# Mutating a nanobody against a Gemmata RelE/ParE family toxin

The target is a type II toxin-antitoxin system RelE/ParE family toxin from Gemmata, possibly just one domain of it.

Target: MSAVVSPAAQADTMAIALWYDQQPGRYGTAFNEAVRSAIRAISDAPRQFPPAEDAPTGREFREYFIERFQRRVIYQVRGEDVLVVAVIHSSRRPGAWHRNLPADPPSETT

Starting nanobody, numbered sequentially along the chain: QVQLQESGGGLVQAGGSLRLSCAASGSIDSNYWMGWYRQAPGKQREFVAISNKDRTIYAGSVKGRFTISRDNAKNTVYLQMNSLEPEDTAVYYCNVNNLITEYWGQGTQVTVSA

Computed backbone of the complex, before any changes:
Amino acid sequence: MSAVVSPAAQADTMAIALWYDQQPGRYGTAFNEAVRSAIRAISDAPRQFPPAEDAPTGREFREYFIERFQRRVIYQVRGEDVLVVAVIHSSRRPGAWHRNLPADPPSETT
Amino acid sequence: QVQLQESGGGLVQAGGSLRLSCAASGSIDSNYWMGWYRQAPGKQREFVAISNKDRTIYAGSVKGRFTISRDNAKNTVYLQMNSLEPEDTAVYYCNVNNLITEYWGQGTQVTVSA
């Protein structure tokens, strides 16, 4: 399995990490490590985590929950590949991540 | 694998300038963020500046004084540090990451004397 992180999800993660670095404790590095660990777990077994409840129909989306930071890592399973499409707070409205979805390429999943 | 080599650190008086460079060897795709963190003695490592092909982000404490730039043909990121203050004294680390893989340099010392 290979995993790719969309530009939107990369930007989301950087923004969150920087926010944590402005808070007491400066947890930005720990947050980035938690996201990386989530991506490794997703890559190892993409279908072991639950479907994203708020996913649009017709595409296979799943989520990994990072309990320490209360974040959902939303990813699409595309055959043998994984595309991480969003990293969002668990309190965000259902479907908030849909606006940043990359288009499905015709036979491409990188 | 990717190896990172920082250079450009040193001793400078307050108000002075330094330019740091970080050259990456190996394969880096276009989605990698490249940038800089720093760590002063006894403090946690903190973000300084980072960029990818579309965005550049600065820490508030350095915005307006530091400028990050990239030479993508050479896989090299630069940090121009102007108006240096003693509080900028730290080991500066190059960082390259795409959220799947992360690489750190060995660090270069920057010392700003009053």

All the structures and outcomes here are predictions from a model, and none has been checked by experiment.

Trial 1. N31S shortened a polar side chain in the binder's CDR1 loop, and L99D put a negative charge in place of a hydrophobic residue in CDR3. The starting design had no reliable pose, so neither old residue had known partners. Computed binding went down, and the start remained the incumbent. The variant could not be placed reliably either, leaving no contacts to explain the drop.

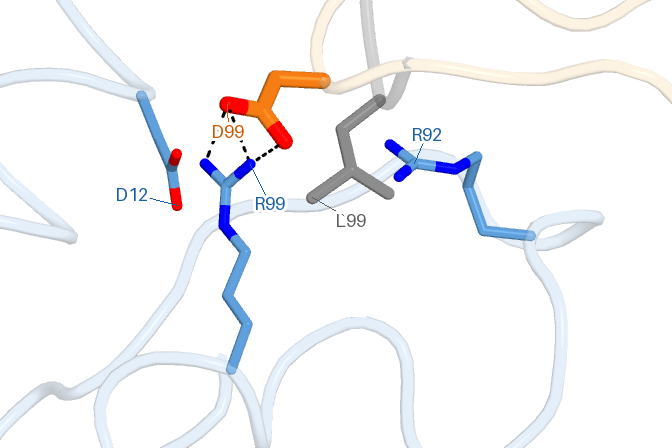
L99D near target Asp12, Arg92 and Arg99, with the old binder overlaid on the new pose; close-ups show old side chains in gray, new ones in orange and target residues in blue. Here and below, any dashes link polar atoms that lie close in one sampled model; the text counts only contacts that most of the models share.

Trial 2. D54V exchanged a CDR2 aspartate, whose partners were likewise unknown, for a small branched hydrophobe. The mutation was predicted to impair binding and was dropped. With the pose still uncertain, the cause was unclear.

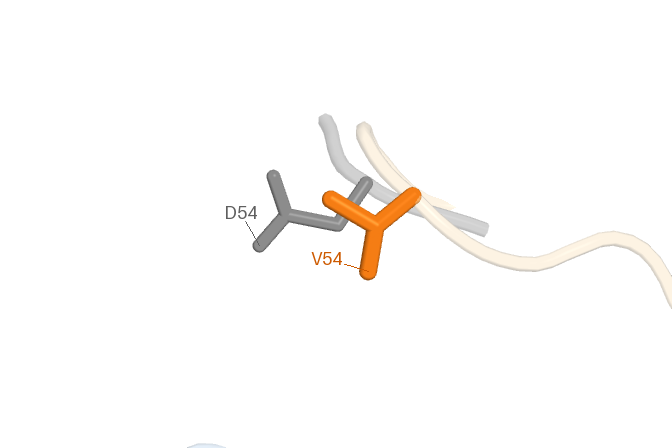
D54V, with no target residue near enough to be drawn.

Trial 3. N97Y put an aromatic ring in CDR3, replacing an asparagine with no established contacts. By the model, this variant was less likely to bind, and it was set aside. No trustworthy interface emerged to show why.

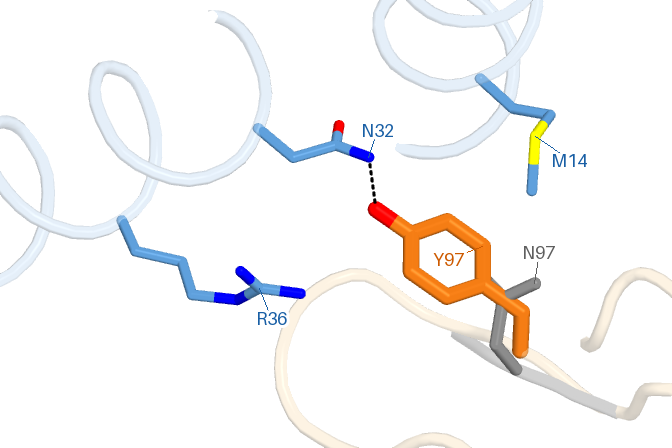
N97Y with target Met14, Asn32 and Arg36, the old binder overlaid on the new pose.

Trial 4. N97Y was tried again, now with N31D adding a negative charge to CDR1. Neither asparagine had a defined partner. The pair was expected to hurt binding, so the start stayed in place. Its position on the target remained unresolved.

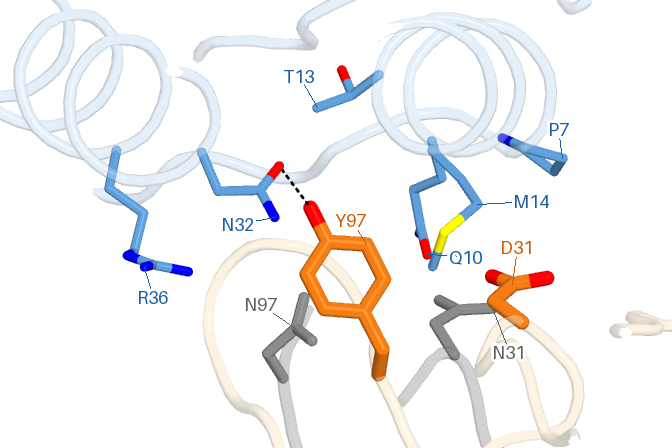
N97Y and N31D with target Pro7, Gln10, Thr13, Met14, Asn32 and Arg36.

Trial 5. D29S in CDR1 and E102Q in CDR3 neutralized two acidic residues whose contacts were unknown. Computed binding fell, and both mutations were discarded. There was again no dependable pose from which to infer a reason.

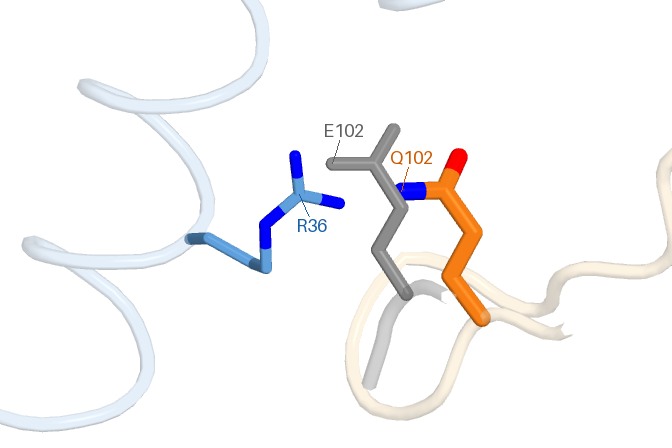
E102Q beside target Arg36.

Trial 6. R55M and I57L altered CDR2, while L99Y gave CDR3 an aromatic ring with a hydroxyl. None of the old residues had assignable contacts. Together the mutations were predicted to improve binding, and the variant became the incumbent, now with a credible pose. Met55 lay against target Ala11, and Leu57 against target Met14. Tyr99 packed on target Gln10, Thr13, Met14 and Asn32, and hydrogen-bonded to Asn32. A broad ring resting on helical surface could plausibly anchor the loop, though this trial could not divide the credit.

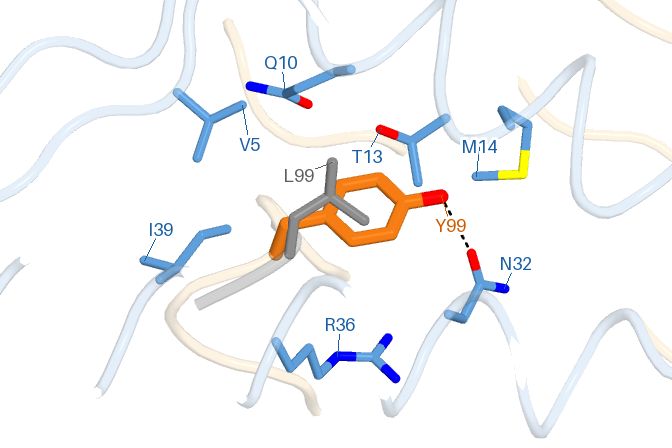
L99Y among target Val5, Gln10, Thr13, Met14, Asn32, Arg36 and Ile39.

Trial 7. D54E lengthened a CDR2 residue that grazed target Pro7, and N97D charged one that brushed target Met14 and Arg36. Y99L removed the ring spanning target Gln10, Thr13, Met14 and Asn32. The combination was far less likely to bind, by the model, and was rejected. The pose became unreliable. Losing the tyrosine was a reasonable suspect, but the other mutations could have contributed.

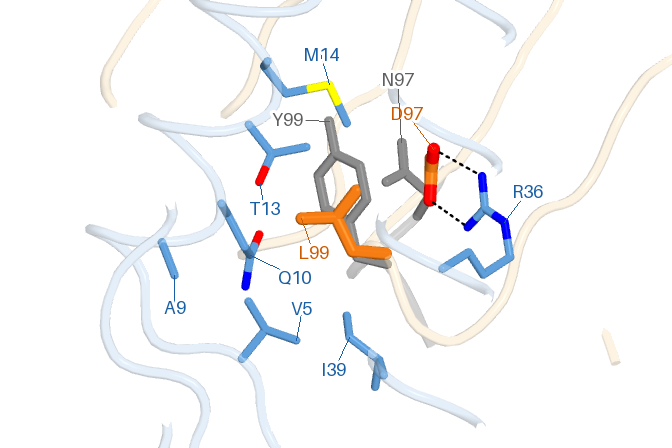
Y99L and N97D with target residues including Gln10, Thr13, Met14 and Arg36.

Trial 8. N97I made the light contact near target Met14 and Arg36 hydrophobic, and Y99R traded the well-packed tyrosine for a flexible, positive side chain. Computed binding dropped sharply, leaving the incumbent unchanged. No convincing pose survived. Arginine may have been a poor substitute for the ring, especially near the target's own positive Arg36, although its effect was not isolated.

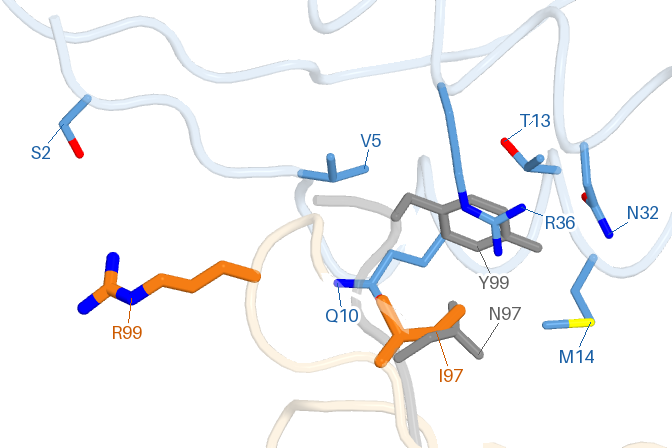
Y99R and N97I overlaid on the earlier design's pose, with target residues including Gln10, Met14, Asn32 and Arg36.

Trial 9. W33F, Y99L and E102Q changed three contacting residues. In CDR1, Trp33 had hydrogen-bonded to target Gln10 and packed on Gln10 and Met14. Tyr99 had covered the neighboring patch, and Glu102 had formed a salt bridge with target Arg36. The set was expected to hurt binding badly and was not kept. The model could no longer settle on a pose, and with a hydrogen-bond donor, a ring and a charge all gone, no single loss could be blamed.

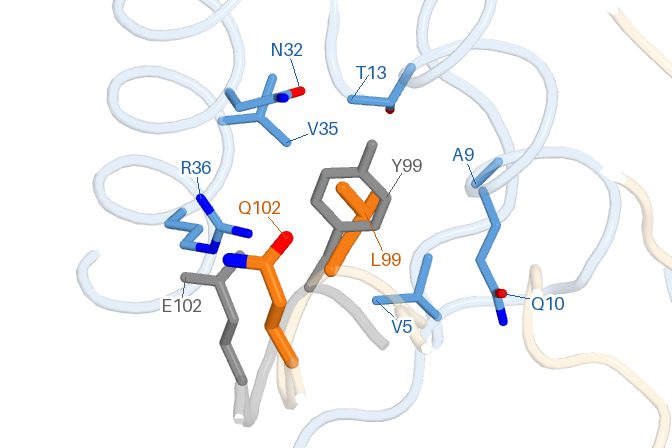
Y99L and E102Q with target residues including Gln10, Thr13, Asn32 and Arg36.

Trial 10. Y99L was made alone, removing the tyrosine that packed on target Gln10, Thr13, Met14 and Asn32. It was predicted to impair binding, so Tyr99 stayed. This one mutation was enough to unsettle the pose. Leucine is hydrophobic too, which suggested that the site needed something more, such as tyrosine's flat face, reach or hydroxyl.

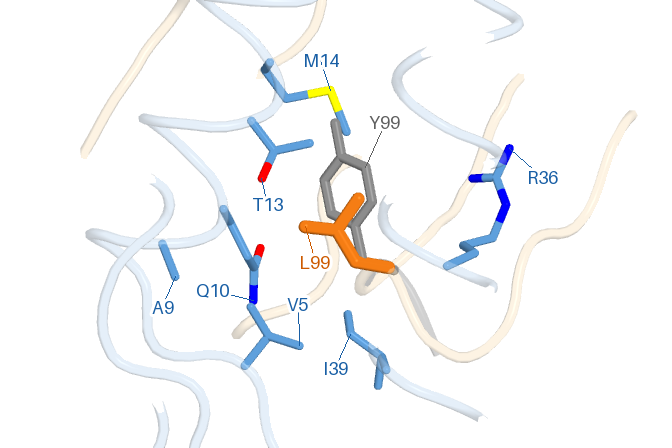
Y99L with target residues including Val5, Gln10, Thr13, Met14 and Arg36.

Trial 11. N31M replaced a CDR1 asparagine that only skimmed target Gln10, and Y58V shrank a CDR2 residue with no consistent target contact. Computed binding was essentially unchanged, and the incumbent was retained. Met31 packed on target Pro7, while Val58 found no lasting partner. The added contact may have been too peripheral to matter, or was offset by the other mutation.

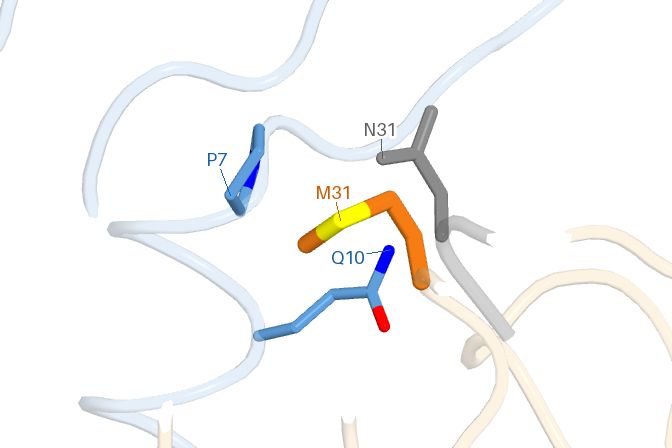
N31M beside target Pro7 and Gln10.

Trial 12. I50V trimmed a methyl group from a CDR2 residue resting on target Met14. M55R restored the original arginine where methionine had packed on target Ala11. Computed binding went up, and both mutations were carried forward. Val50 still packed on Met14, while Arg55 made only slight contact with Ala11. Elsewhere, Tyr99 gained packing on target Val35 and Glu102 on target Arg36. The binder may have seated itself a little better, and Met55 was evidently dispensable.

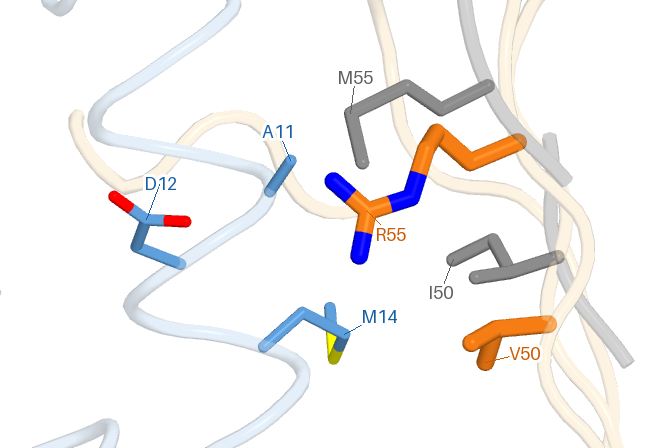
I50V and M55R with target Ala11, Asp12 and Met14.

Trial 13. W33F removed the indole that hydrogen-bonded to target Gln10 and packed on Gln10, Ala11 and Met14. V50I enlarged the residue on Met14 again, and N98D charged a CDR3 residue lying lightly against target Val5 and Gln10. By the model, binding became much less likely, and all three were dropped. The pose was no longer dependable. Phenylalanine kept much of the bulk without the hydrogen bond, and aspartate might dislike valine's neighborhood, but neither idea was tested separately.

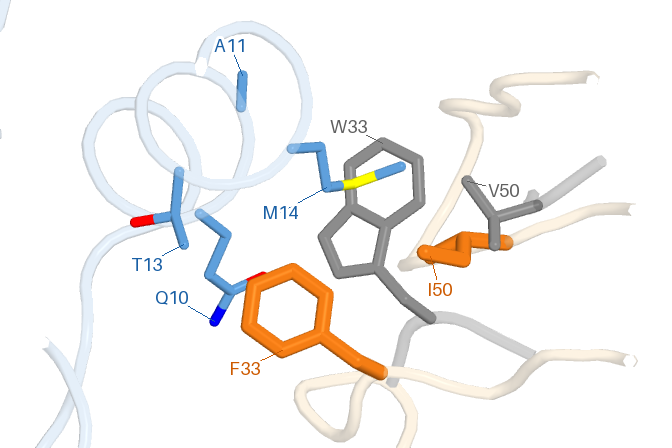
W33F and V50I with target Gln10, Ala11, Thr13 and Met14.

Trial 14. R55W and Y58H changed two CDR2 residues with marginal contacts, Arg55 to target Ala11 and Tyr58 to target Leu18. The pair was predicted to impair binding severely, and the incumbent stood. No clear pose remained. The old contacts explained little, though a rigid tryptophan might not fit where flexible arginine and methionine had.

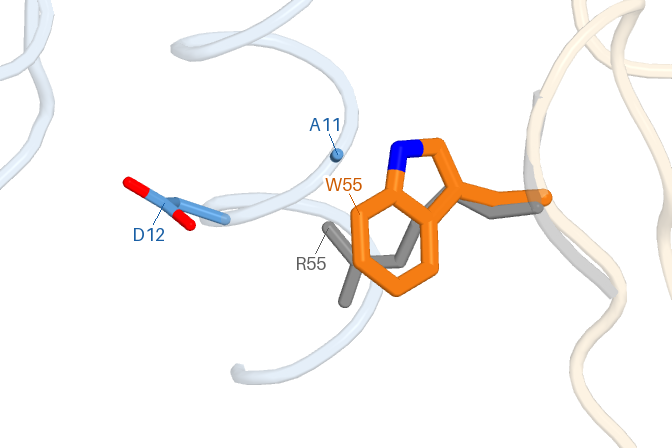
R55W overlaid on the earlier design's pose, beside target Ala11 and Asp12.

Trial 15. Y32W enlarged a CDR1 residue with no regular target contact, and was paired with Y99L. Tyr99 by now packed on target Gln10, Thr13, Met14, Asn32, Val35 and Arg36, with hydrogen bonds to Asn32 and the Met14 backbone. Computed binding fell steeply, so neither mutation was kept. The pose was lost, as in each earlier return to Leu99, while the part played by Trp32 remained unknown.

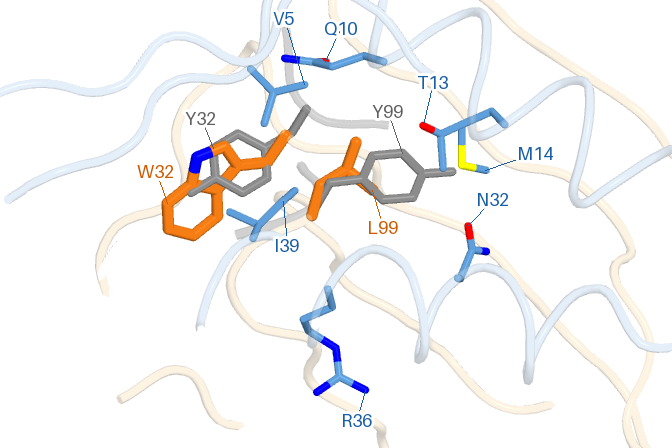
Y99L and Y32W with target residues including Gln10, Thr13, Met14, Asn32 and Arg36.

Trial 16. W33A cut the CDR1 tryptophan down to a methyl group, giving up its hydrogen bond to target Gln10 and its packing on Gln10, Ala11 and Met14. The mutation was predicted to improve binding greatly and entered the incumbent. Ala33 hardly reached Gln10 and Met14, but other residues made new hydrogen bonds. Binder Asn31 bonded to the target's Val5 backbone and, through its own backbone, to Gln10, while binder Asn52 bonded to the target's Pro7 backbone. Tyr99 lost its packing on Met14 and its hold on Asn32. The tryptophan had probably kept the loops from a closer fit, as a still bulky phenylalanine might also have done. A residue can be rich in contacts and yet be in the way.

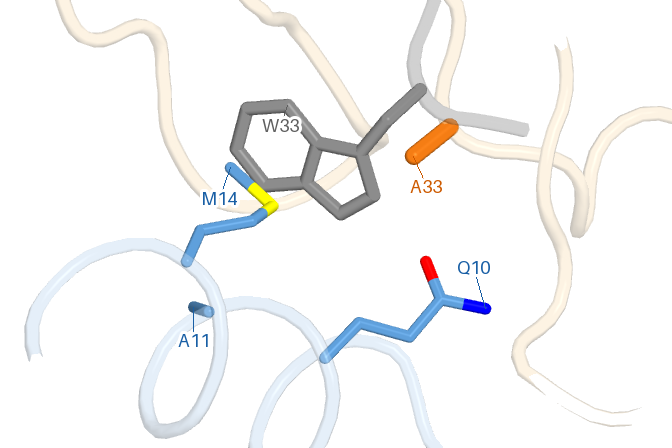
W33A with target Gln10, Ala11 and Met14.

Trial 17. N97D added a negative charge to a residue just within reach of target Arg36, and E102L removed the glutamate that formed a salt bridge with that arginine. The pair was expected to help binding and was adopted. Asp97 took over the salt bridge, and Leu102 packed on Arg36. This probably suited both parts of an arginine, its charged tip and its hydrocarbon stem. N97D had also appeared in trial 7, but with Tyr99 removed and Glu102 still present.

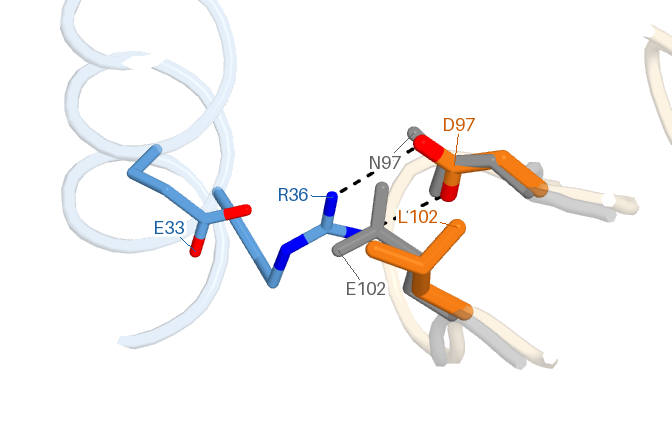
E102L and N97D with target Glu33 and Arg36.

Trial 18. Y99V and I100V shrank adjacent CDR3 residues. Tyr99 had packed on target Val5, Gln10 and Thr13, and Ile100 on target Ala3. The variant was much less likely to bind, by the model, and was rejected. It still had a pose: Val99 packed on target Val5, Gln10 and Ile39 and made a backbone hydrogen bond to Arg36, while Val100 made only glancing contacts. The backbone of binder Ala33 gained a hydrogen bond to Gln10, but Asn31 and Asp54 lost theirs to the target's Val5 and Ala8 backbones, and Leu57 lost its packing on Leu18. Shrinking CDR3 seemed to shift the binder at the other loops' expense.

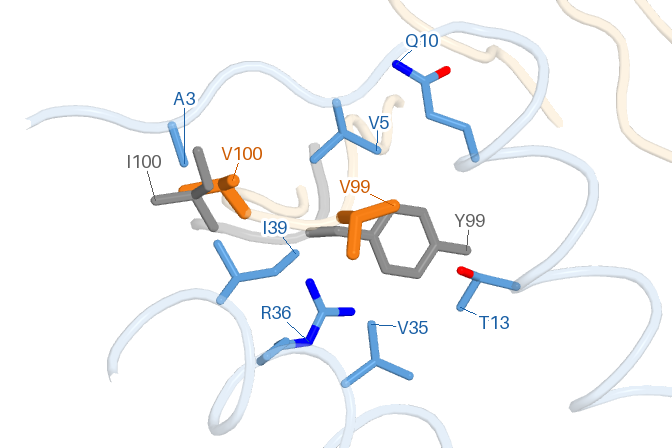
Y99V and I100V with target residues including Ala3, Val5, Gln10, Arg36 and Ile39.

Trial 19. N52W put a large ring in CDR2, where asparagine had hydrogen-bonded to target Gln10 and the Pro7 backbone and packed on target Met14. Computed binding went down a long way, and Asn52 was retained. The variant had no reliable pose. Tryptophan probably could neither fit this snug site nor reproduce the amide's hydrogen bonds.

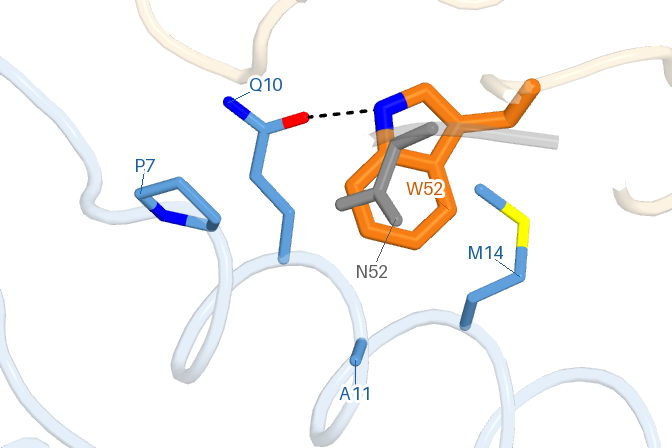
N52W with target Pro7, Gln10, Ala11 and Met14.

The best design overall came from trial 17 and differed from the start by W33A, I50V, I57L, N97D, L99Y and E102L. It was predicted to bind far better than the start, with a confidently modelled interface.

Final nanobody: QVQLQESGGGLVQAGGSLRLSCAASGSIDSNYAMGWYRQAPGKQREFVAVSNKDRTLYAGSVKGRFTISRDNAKNTVYLQMNSLEPEDTAVYYCNVDNYITLYWGQGTQVTVSA

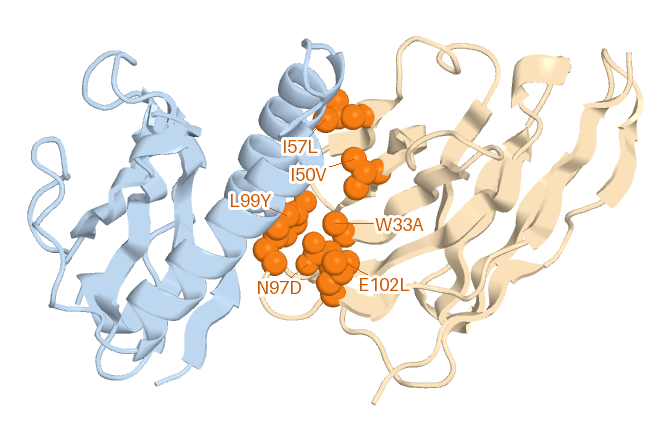
The whole final complex, with the target in pale blue, the binder in pale orange and side chains that differ from the start as orange spheres.

Against this target, the predictions favored a close polar fit around target Val5 to Gln10. Binder Asn31, Asn52 and Asp54 supplied hydrogen bonds to the backbone there, Asn31 and Asn52 also engaged Gln10, and a small residue at binder position 33 apparently made room. Further along the target helix, hydrophobic side chains suited the surface: Val50 and Leu57 covered Met14, Leu57 reached Ala15 and Leu18, and framework Phe47 also packed on Leu18.

In CDR3, the model preferred tyrosine at 99, lying across target Val5, Gln10 and Thr13, alongside Ile100 on target Ala3. Target Arg36 was best served by an acid at binder position 97 together with a hydrophobe at 102. The single mutations argued against tryptophan at 33 or 52 and leucine at 99. With less certainty, the combined ones argued against tryptophan at 55 and against shrinking 99 and 100 together.